The binder in this study covers a patch of a DUF1428 domain-containing protein from Nitrosocosmicus where helices, strands and a glycine-rich loop meet. The patch mixes charged side chains with nonpolar ones, and a 66-residue, three-helix minibinder starts out resting on it mainly through its first and third helices.

Target sequence: MGLTMGKMILMDTAENDRREEGNYVEFVLYRIPKKNHEPMLQTVRRIIDIVAKEDVRFDCFGLIGSEDLPGFTNITKTMSANPGDEEIWINMVSYKGRQHRDEIVAKISNDKESQEIYGKLMSLITPGSGLTNGEFMRLNA

Starting binder: SELSAEEALLMYKIPKFFMEFGVQNEEDLEEAVDELLEIAEEEGIDPEKVRRIARRAYDIYMAGAQ

This is the structural model for those sequences.
């Protein structure tokens, strides 16, 4: 982990949210068994419906190909995916800012339906495959 | 049983660690918690709180899925 979760919560305030007005984005990369493709789509749709009410955008992407490029590490190697039996997915969750993320997390962590859906999502992922690479701000280019 | 803001964020982040660690059972949970407690000690986070929330996250998100 490397960062203290308690310090991050205490550092966030309403004033900080105004200073971070760009989209705040979290990525989660993971492997799923191919057989779990449809159950995961159904689970993700439920998540999308729930968080859309809170102005949170949830996008989901599946890897369809990759090539070895000089100077780059191939994502299939990084993820150790079995191409015959597994898929690599990316979930991208966009919040208005860090304070918005914290407010929504507080709601969903205290909501029984949300807990059930998140547990379902985790049950469909290949154990040990989850990778969170941190937090991003959407750049306007 | 309502979580504080800090506890809610722990409830959110700890399952991501479990997913990366590969927690599937009680033995895995014990090993994962040991790592979390080392981090908590180094970063000055209350280890009792971390242990309690990690157990709760496991019971809610992981055990019911098995």
């Amino acid at each position: 982990m490397g960062l203290t979760m308690g310090k991050m919560i205490l550092m966030d305030t309403a004033e900080n949210d105004r200073r971070e007005e760009g989209n705040y984005v979290e990525f989660v990369l993971y492997r799923i068994p191919k057989k779990n493709h449809e159950p995961m789509l159904q689970t993700v749709r439920r998540i999308i419906d729930i968080v859309a009410k809170e102005d949170v955008r949830f996008d989901c992407f599946g890897l369809i190909g990759s090539e070895d490029l000089p100077g780059f590490t191939n994502i299939t190697k990084t993820m150790s995916a079995n191409p015959g039996d597994e898929e690599i997915w990316i979930n991208m969750v966009s919040y208005k800012g860090r304070q918005h993320r914290d407010e929504i997390v507080a709601k969903i962590s205290n909501d029984k339906e949300s807990q059930e859906i998140y547990g379902k999502l985790m049950s469909l992922i290949t154990p040990g495959s989850g990778l969170t690479n941190g937090e991003f701000m959407r750049l306007n280019a | 049983s309502e979580l504080s803001a800090e506890e809610a964020l722990l409830m959110y982040k700890i399952p991501k660690f479990f997913m990366e660690f590969g927690v599937q059972n009680e033995e895995d949970l014990e090993e994962a918690v040991d790592e979390l407690l080392e981090i908590a000690e180094e970063e000055g986070i209350d280890p009792e709180k971390v242990r309690r929330i990690a157990r709760r996250a496991y019971d809610i998100y992981m055990a019911g899925a098995q």

All structures here are predicted, and every change in binding is a model's assessment of those structures, not a measurement. Each mutant carries one or more swaps in the binder and is compared with the reference, the best design so far.

What does A5E/M11N, in the first helix, do to the starting design?

Result: Predicted affinity falls sharply. Binder Ala5 has no steady contact and binder Met11 only grazes target Ser109, yet the mutant cannot be placed reliably on the target. The contacts do not explain this, though asparagine's poor fit to helices may contribute.

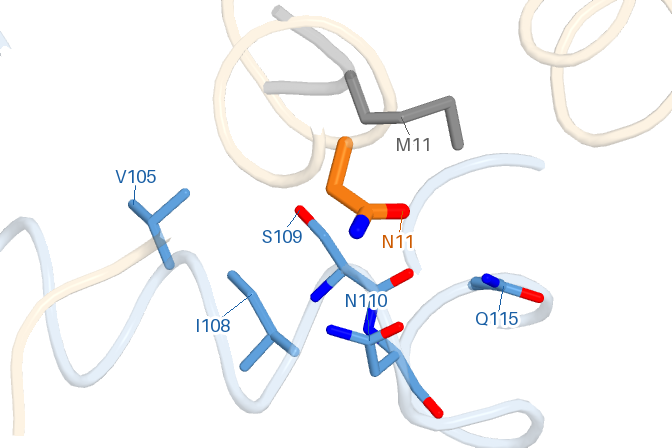
M11N laid onto the earlier pose, with the old side chain gray, the new one orange, and target residues, including Ser109 and Gln115, blue. Throughout, dashed lines are the polar contacts of just the one model drawn; some don't hold up in repeat predictions, and the text doesn't count them.

How does K13E/Q24V fare, reversing a charge in the first helix and altering the following loop?

Result: Predicted affinity is about unchanged, and the reference stays. Binder Lys13 pairs with target Glu135 but sits near positive Arg101; Glu13 pairs with that arginine but sits near target Glu26. One charge conflict seems to replace another as the pose shifts. Binder Val24, like the glutamine, rests against target Pro127.

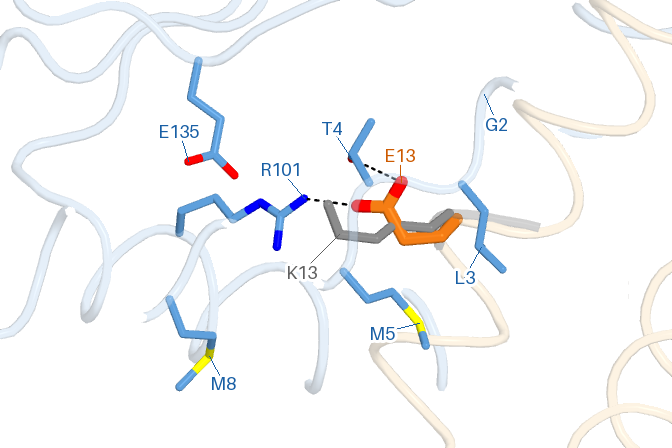
K13E with target Arg101 and Glu135.

What happens when Y12D turns a first-helix aromatic into a short acid?

Result: The swap is predicted to be tolerated, but is not kept. Binder Tyr12 hydrogen-bonds to target Glu26 and Tyr95. Aspartate loses those bonds and brings like charge near Glu26, while still touching target Val105. New contacts, including a backbone hydrogen bond between binder Met19 and target Gly130, may compensate.

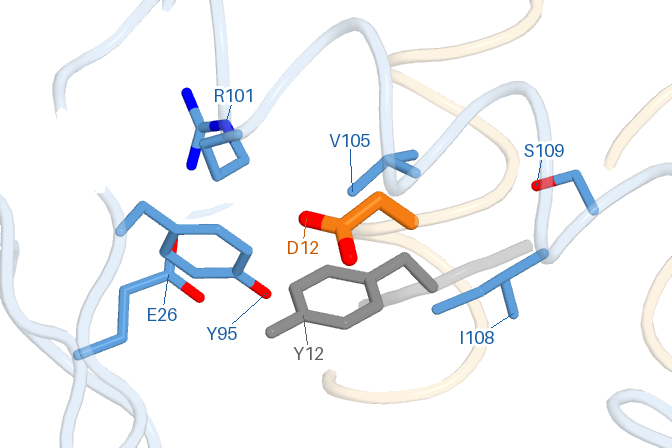
Y12D with target Glu26, Tyr95 and Val105.

What follows from E2S/I39W, in the opening loop and second helix?

Result: The mutant underperforms badly in silico. Binder Glu2 only brushes target Asn110, and binder Ile39 has no consistent partner. With no dependable pose for the mutant, the cause is unclear, although bulky tryptophan could disturb the binder's own packing.

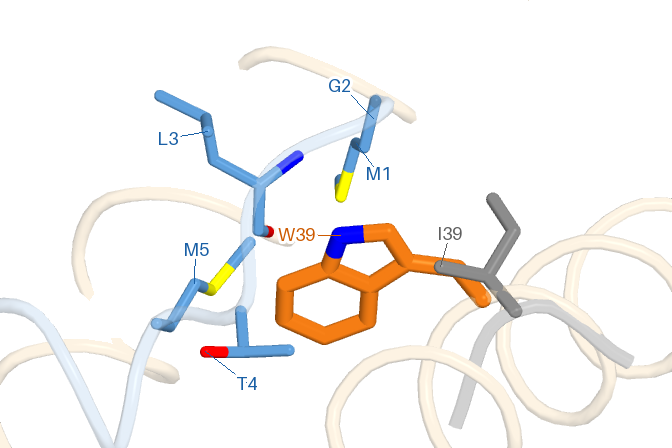
I39W laid onto the earlier pose, with target Met1 through Met5.

How does the third helix respond to Y61D?

Result: This swap is predicted to be severely damaging. Binder Tyr61 lies against target Gln115, Tyr118 and Gly119, whereas the aspartate mutant finds no convincing placement. A short, charged side chain may be costly to shield from water against this target helix.

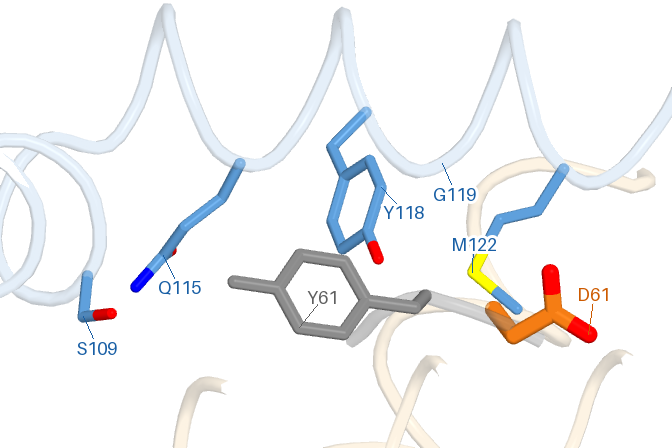
Y61D laid onto the earlier pose, with target Gln115, Tyr118 and Gly119.

What does Y61Q do at the same position?

Result: Predicted affinity rises sharply, and this mutant becomes the reference. Binder Gln61 leaves the tyrosine's partners for target Met122. Elsewhere, binder Met19 gains a backbone hydrogen bond to target Gly130, and binder Lys13 reaches target Leu10 while losing its salt bridge to Glu135. A slimmer, neutral side chain plausibly lets the whole binder settle differently.

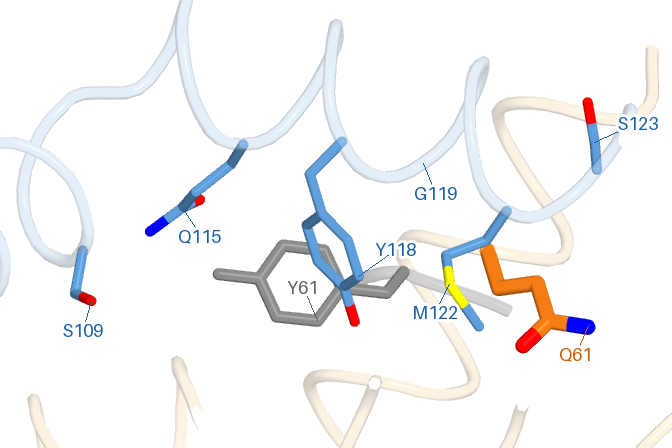
Y61Q with target Tyr118, Gly119 and Met122.

What comes of K16R, which keeps a positive charge in the first helix?

Result: Predicted binding hardly moves, so the reference keeps its lysine. Either side chain forms a salt bridge with target Glu26, and arginine also touches target Thr132. The pairing appears indifferent to which group supplies the charge.

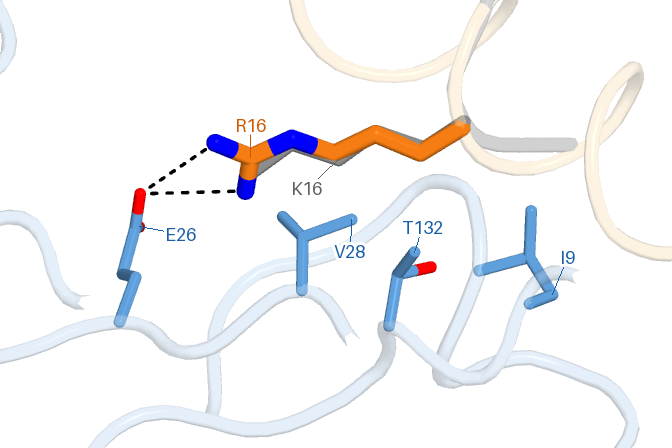
K16R with target Glu26 and Thr132.

How does the first helix take the larger side chains of A5R/M11F?

Result: The mutant outperforms the reference in silico and replaces it. Binder Arg5 only skims target Asp102, Glu103 and Ala106, while binder Phe11 sits against target Ser109 and Gln115, where methionine scarcely reached the serine. Binder Ile45 also meets target Leu10 and Met11. The ring may fill spare room, but neither swap is tested alone.

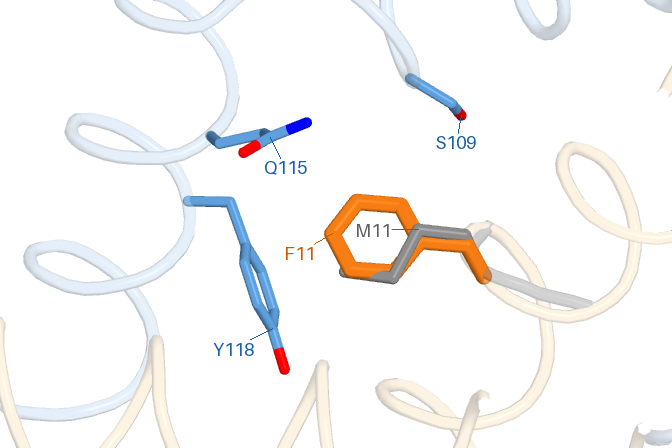
M11F with target Ser109, Gln115 and Tyr118.

What about L3M/K13Y, in the opening loop and first helix?

Result: This mutant is predicted to bind far more weakly. Binder Met3 holds target Asn110 but loses Ser109. Binder Tyr13 hydrogen-bonds to target Arg101, giving up lysine's salt bridge with target Asp12 and its contact with target Ile9 and Leu10. Neighboring binder Tyr12 loses its bond to target Tyr95. Losing the lysine is a plausible cause, though either swap could contribute.

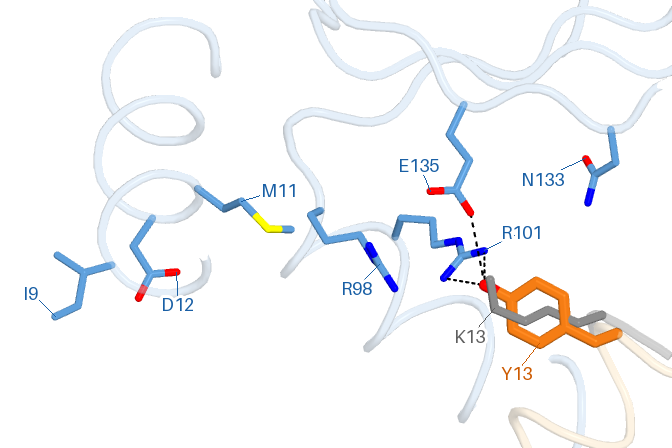
K13Y with target Ile9, Asp12 and Arg101.

What happens when P15F replaces a proline within the first helix?

Result: The swap is neutral in silico and is not carried forward. Both side chains lie against target Tyr118 and Met122. Binder Lys16 and Glu20 gain hydrogen bonds to the target backbone, but binder Leu3 and Ala8 lose packing, suggesting that gains at one end offset losses at the other.

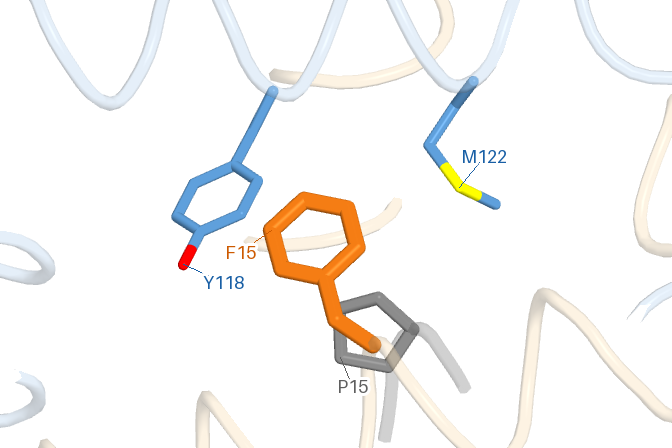
P15F with target Tyr118 and Met122.

Where does Q24P/E43Q lead, changing a loop and the second helix?

Result: The mutant is predicted to bind more tightly and becomes the reference. Binder Pro24 keeps the contact with target Pro127. Binder Gln43 exchanges glutamate's salt bridge with target Lys7 for hydrogen bonds to the backbone of target Met8 and Leu10, while binder Glu6, Leu9 and Leu10 gather against target Met11. The amide may secure this target loop and proline may stiffen the binder, but their shares cannot be separated.

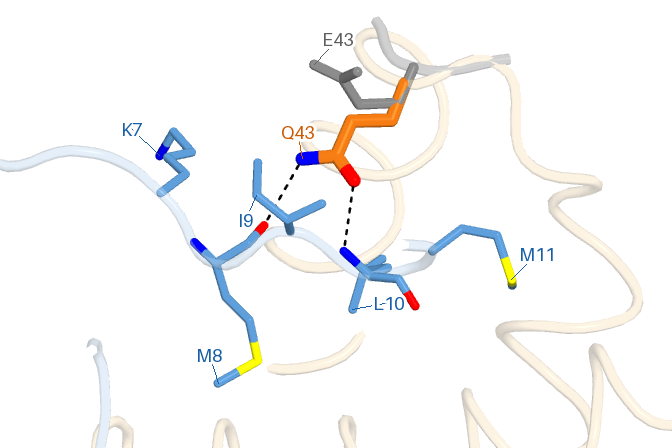
E43Q with target Lys7, Met8, Leu10 and Met11.

What does E20K/Q61Y do across the first and third helices?

Result: Predicted affinity falls steeply. Binder Glu20 hydrogen-bonds to the side chain and backbone of target Thr132, whereas Lys20 retains only contact with target Leu131. Binder Tyr61 again covers target Gln115, Tyr118 and Gly119, along with Met122. The lost bonds, the returning ring or both could be responsible.

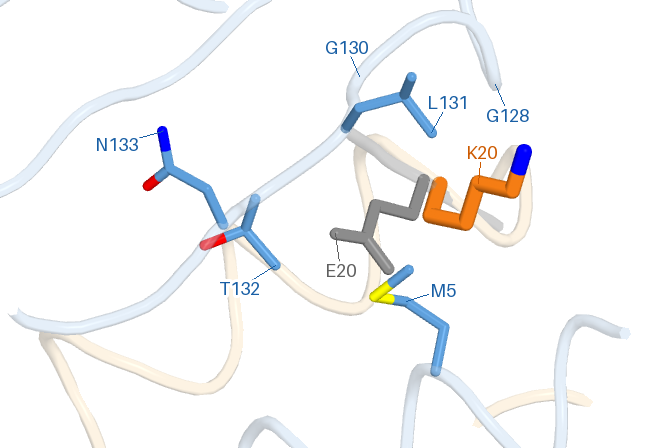
E20K with target Gly130, Leu131 and Thr132.

How does Q61R, with its longer, positive side chain, compare?

Result: It underperforms the reference in silico. Binder Arg61 still touches target Met122, but binder Pro15 loses that methionine, and binder Ala8 loses its backbone hydrogen bond to target Ser109. Accommodating arginine may nudge the first helix out of position.

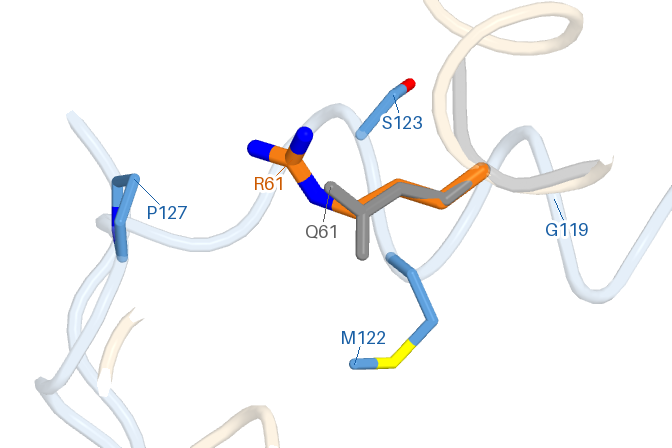
Q61R with target Gly119, Met122 and Ser123.

What is the effect of P15F/E20A, both in the first helix?

Result: The pair is predicted to be damaging. Binder Phe15 touches target Met122 but loses Tyr118, and binder Ala20 merely brushes target Gly128 and Gly130, with no bonds to Thr132. Because P15F alone is tolerated, suspicion falls on E20A, although that test uses an earlier reference.

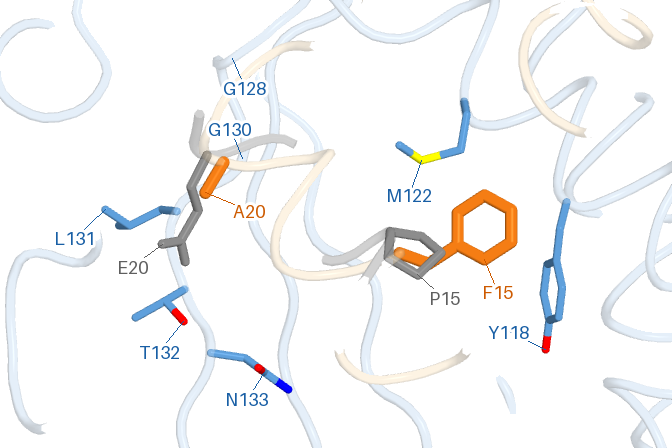
P15F/E20A with target Tyr118, Met122 and Thr132.

What does E42R/R56K bring to the second and third helices?

Result: Predicted affinity holds roughly level, and the reference stays. Binder Arg42 loses glutamate's faint contact with target Lys7, and binder Lys56 grazes target Gln115 just as arginine does. Both positions seem peripheral to the interface.

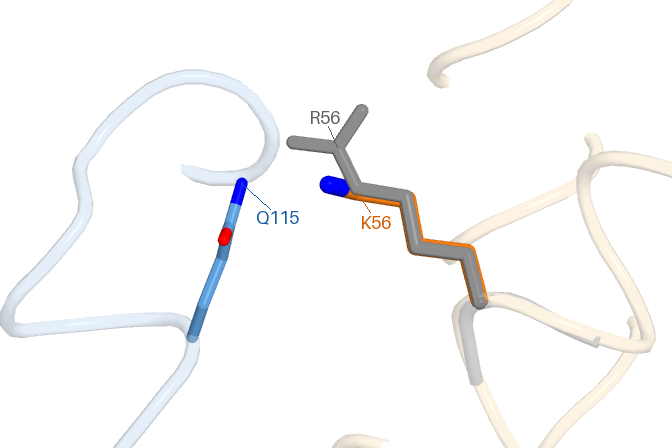
R56K with target Gln115.

What does Q61Y do by itself?

Result: The mutant is predicted to bind much more weakly. Binder Tyr61 touches target Gly119 as well as Met122, yet binder Gly64 loses its backbone hydrogen bond to target Ser123, and binder Leu9 parts from target Met11. The ring seems to gain local contact at the expense of overall fit. Since this swap suffices for a large predicted loss, the effect of E20K remains unresolved.

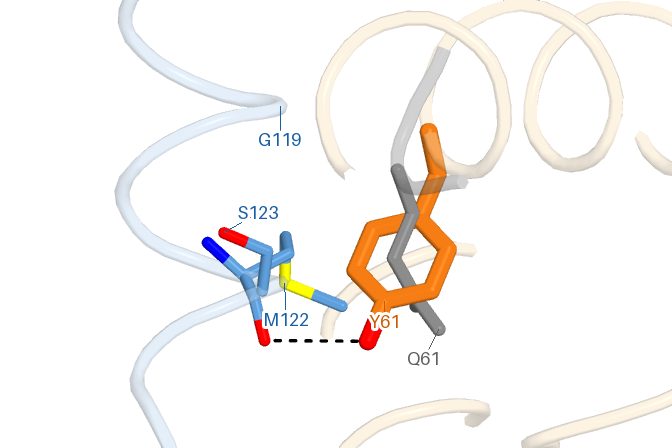
Q61Y with target Gly119, Met122 and Ser123.

The best design overall carries A5R/M11F/Q24P/E43Q/Y61Q. It far outperforms the start in silico, and its interface is predicted with confidence.

Final binder: SELSREEALLFYKIPKFFMEFGVPNEEDLEEAVDELLEIAEEQGIDPEKVRRIARRAYDIQMAGAQ

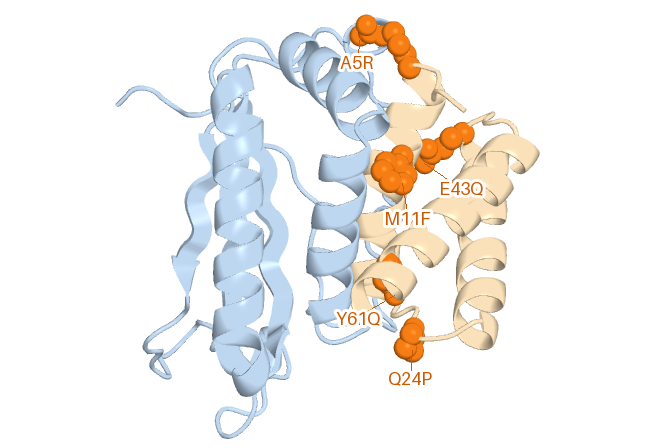
The whole final complex, with the target pale blue, the binder pale orange, and side chains that differ from the start as orange spheres.

What, then, does this target want? The predictions favor a first helix that carries most of the interface. Its nonpolar side chains supply the packing: binder Ala8 against target Val105 and Ala106, Phe11 against target Ser109 and Gln115, Pro15 against target Tyr118 and Met122, and Met19 against target Val28, Met122 and Ile125. Its charged residues find polar partners, with binder Lys13 at target Asp12, lysine or arginine at position 16 facing target Glu26, and binder Glu20 at target Thr132. Binder Tyr12 is well connected but appears replaceable.

Beyond that helix, the favored design engages the backbone of the target's N-terminal loop through Gln43 and meets target Pro127 with Pro24, choices supported only as a pair. The clearest predicted preference is for neutral, medium-length glutamine at binder position 61, beside target Met122. The predictions argue against tyrosine, aspartate and, less strongly, arginine there, and more tentatively against giving up binder Lys13 or Glu20.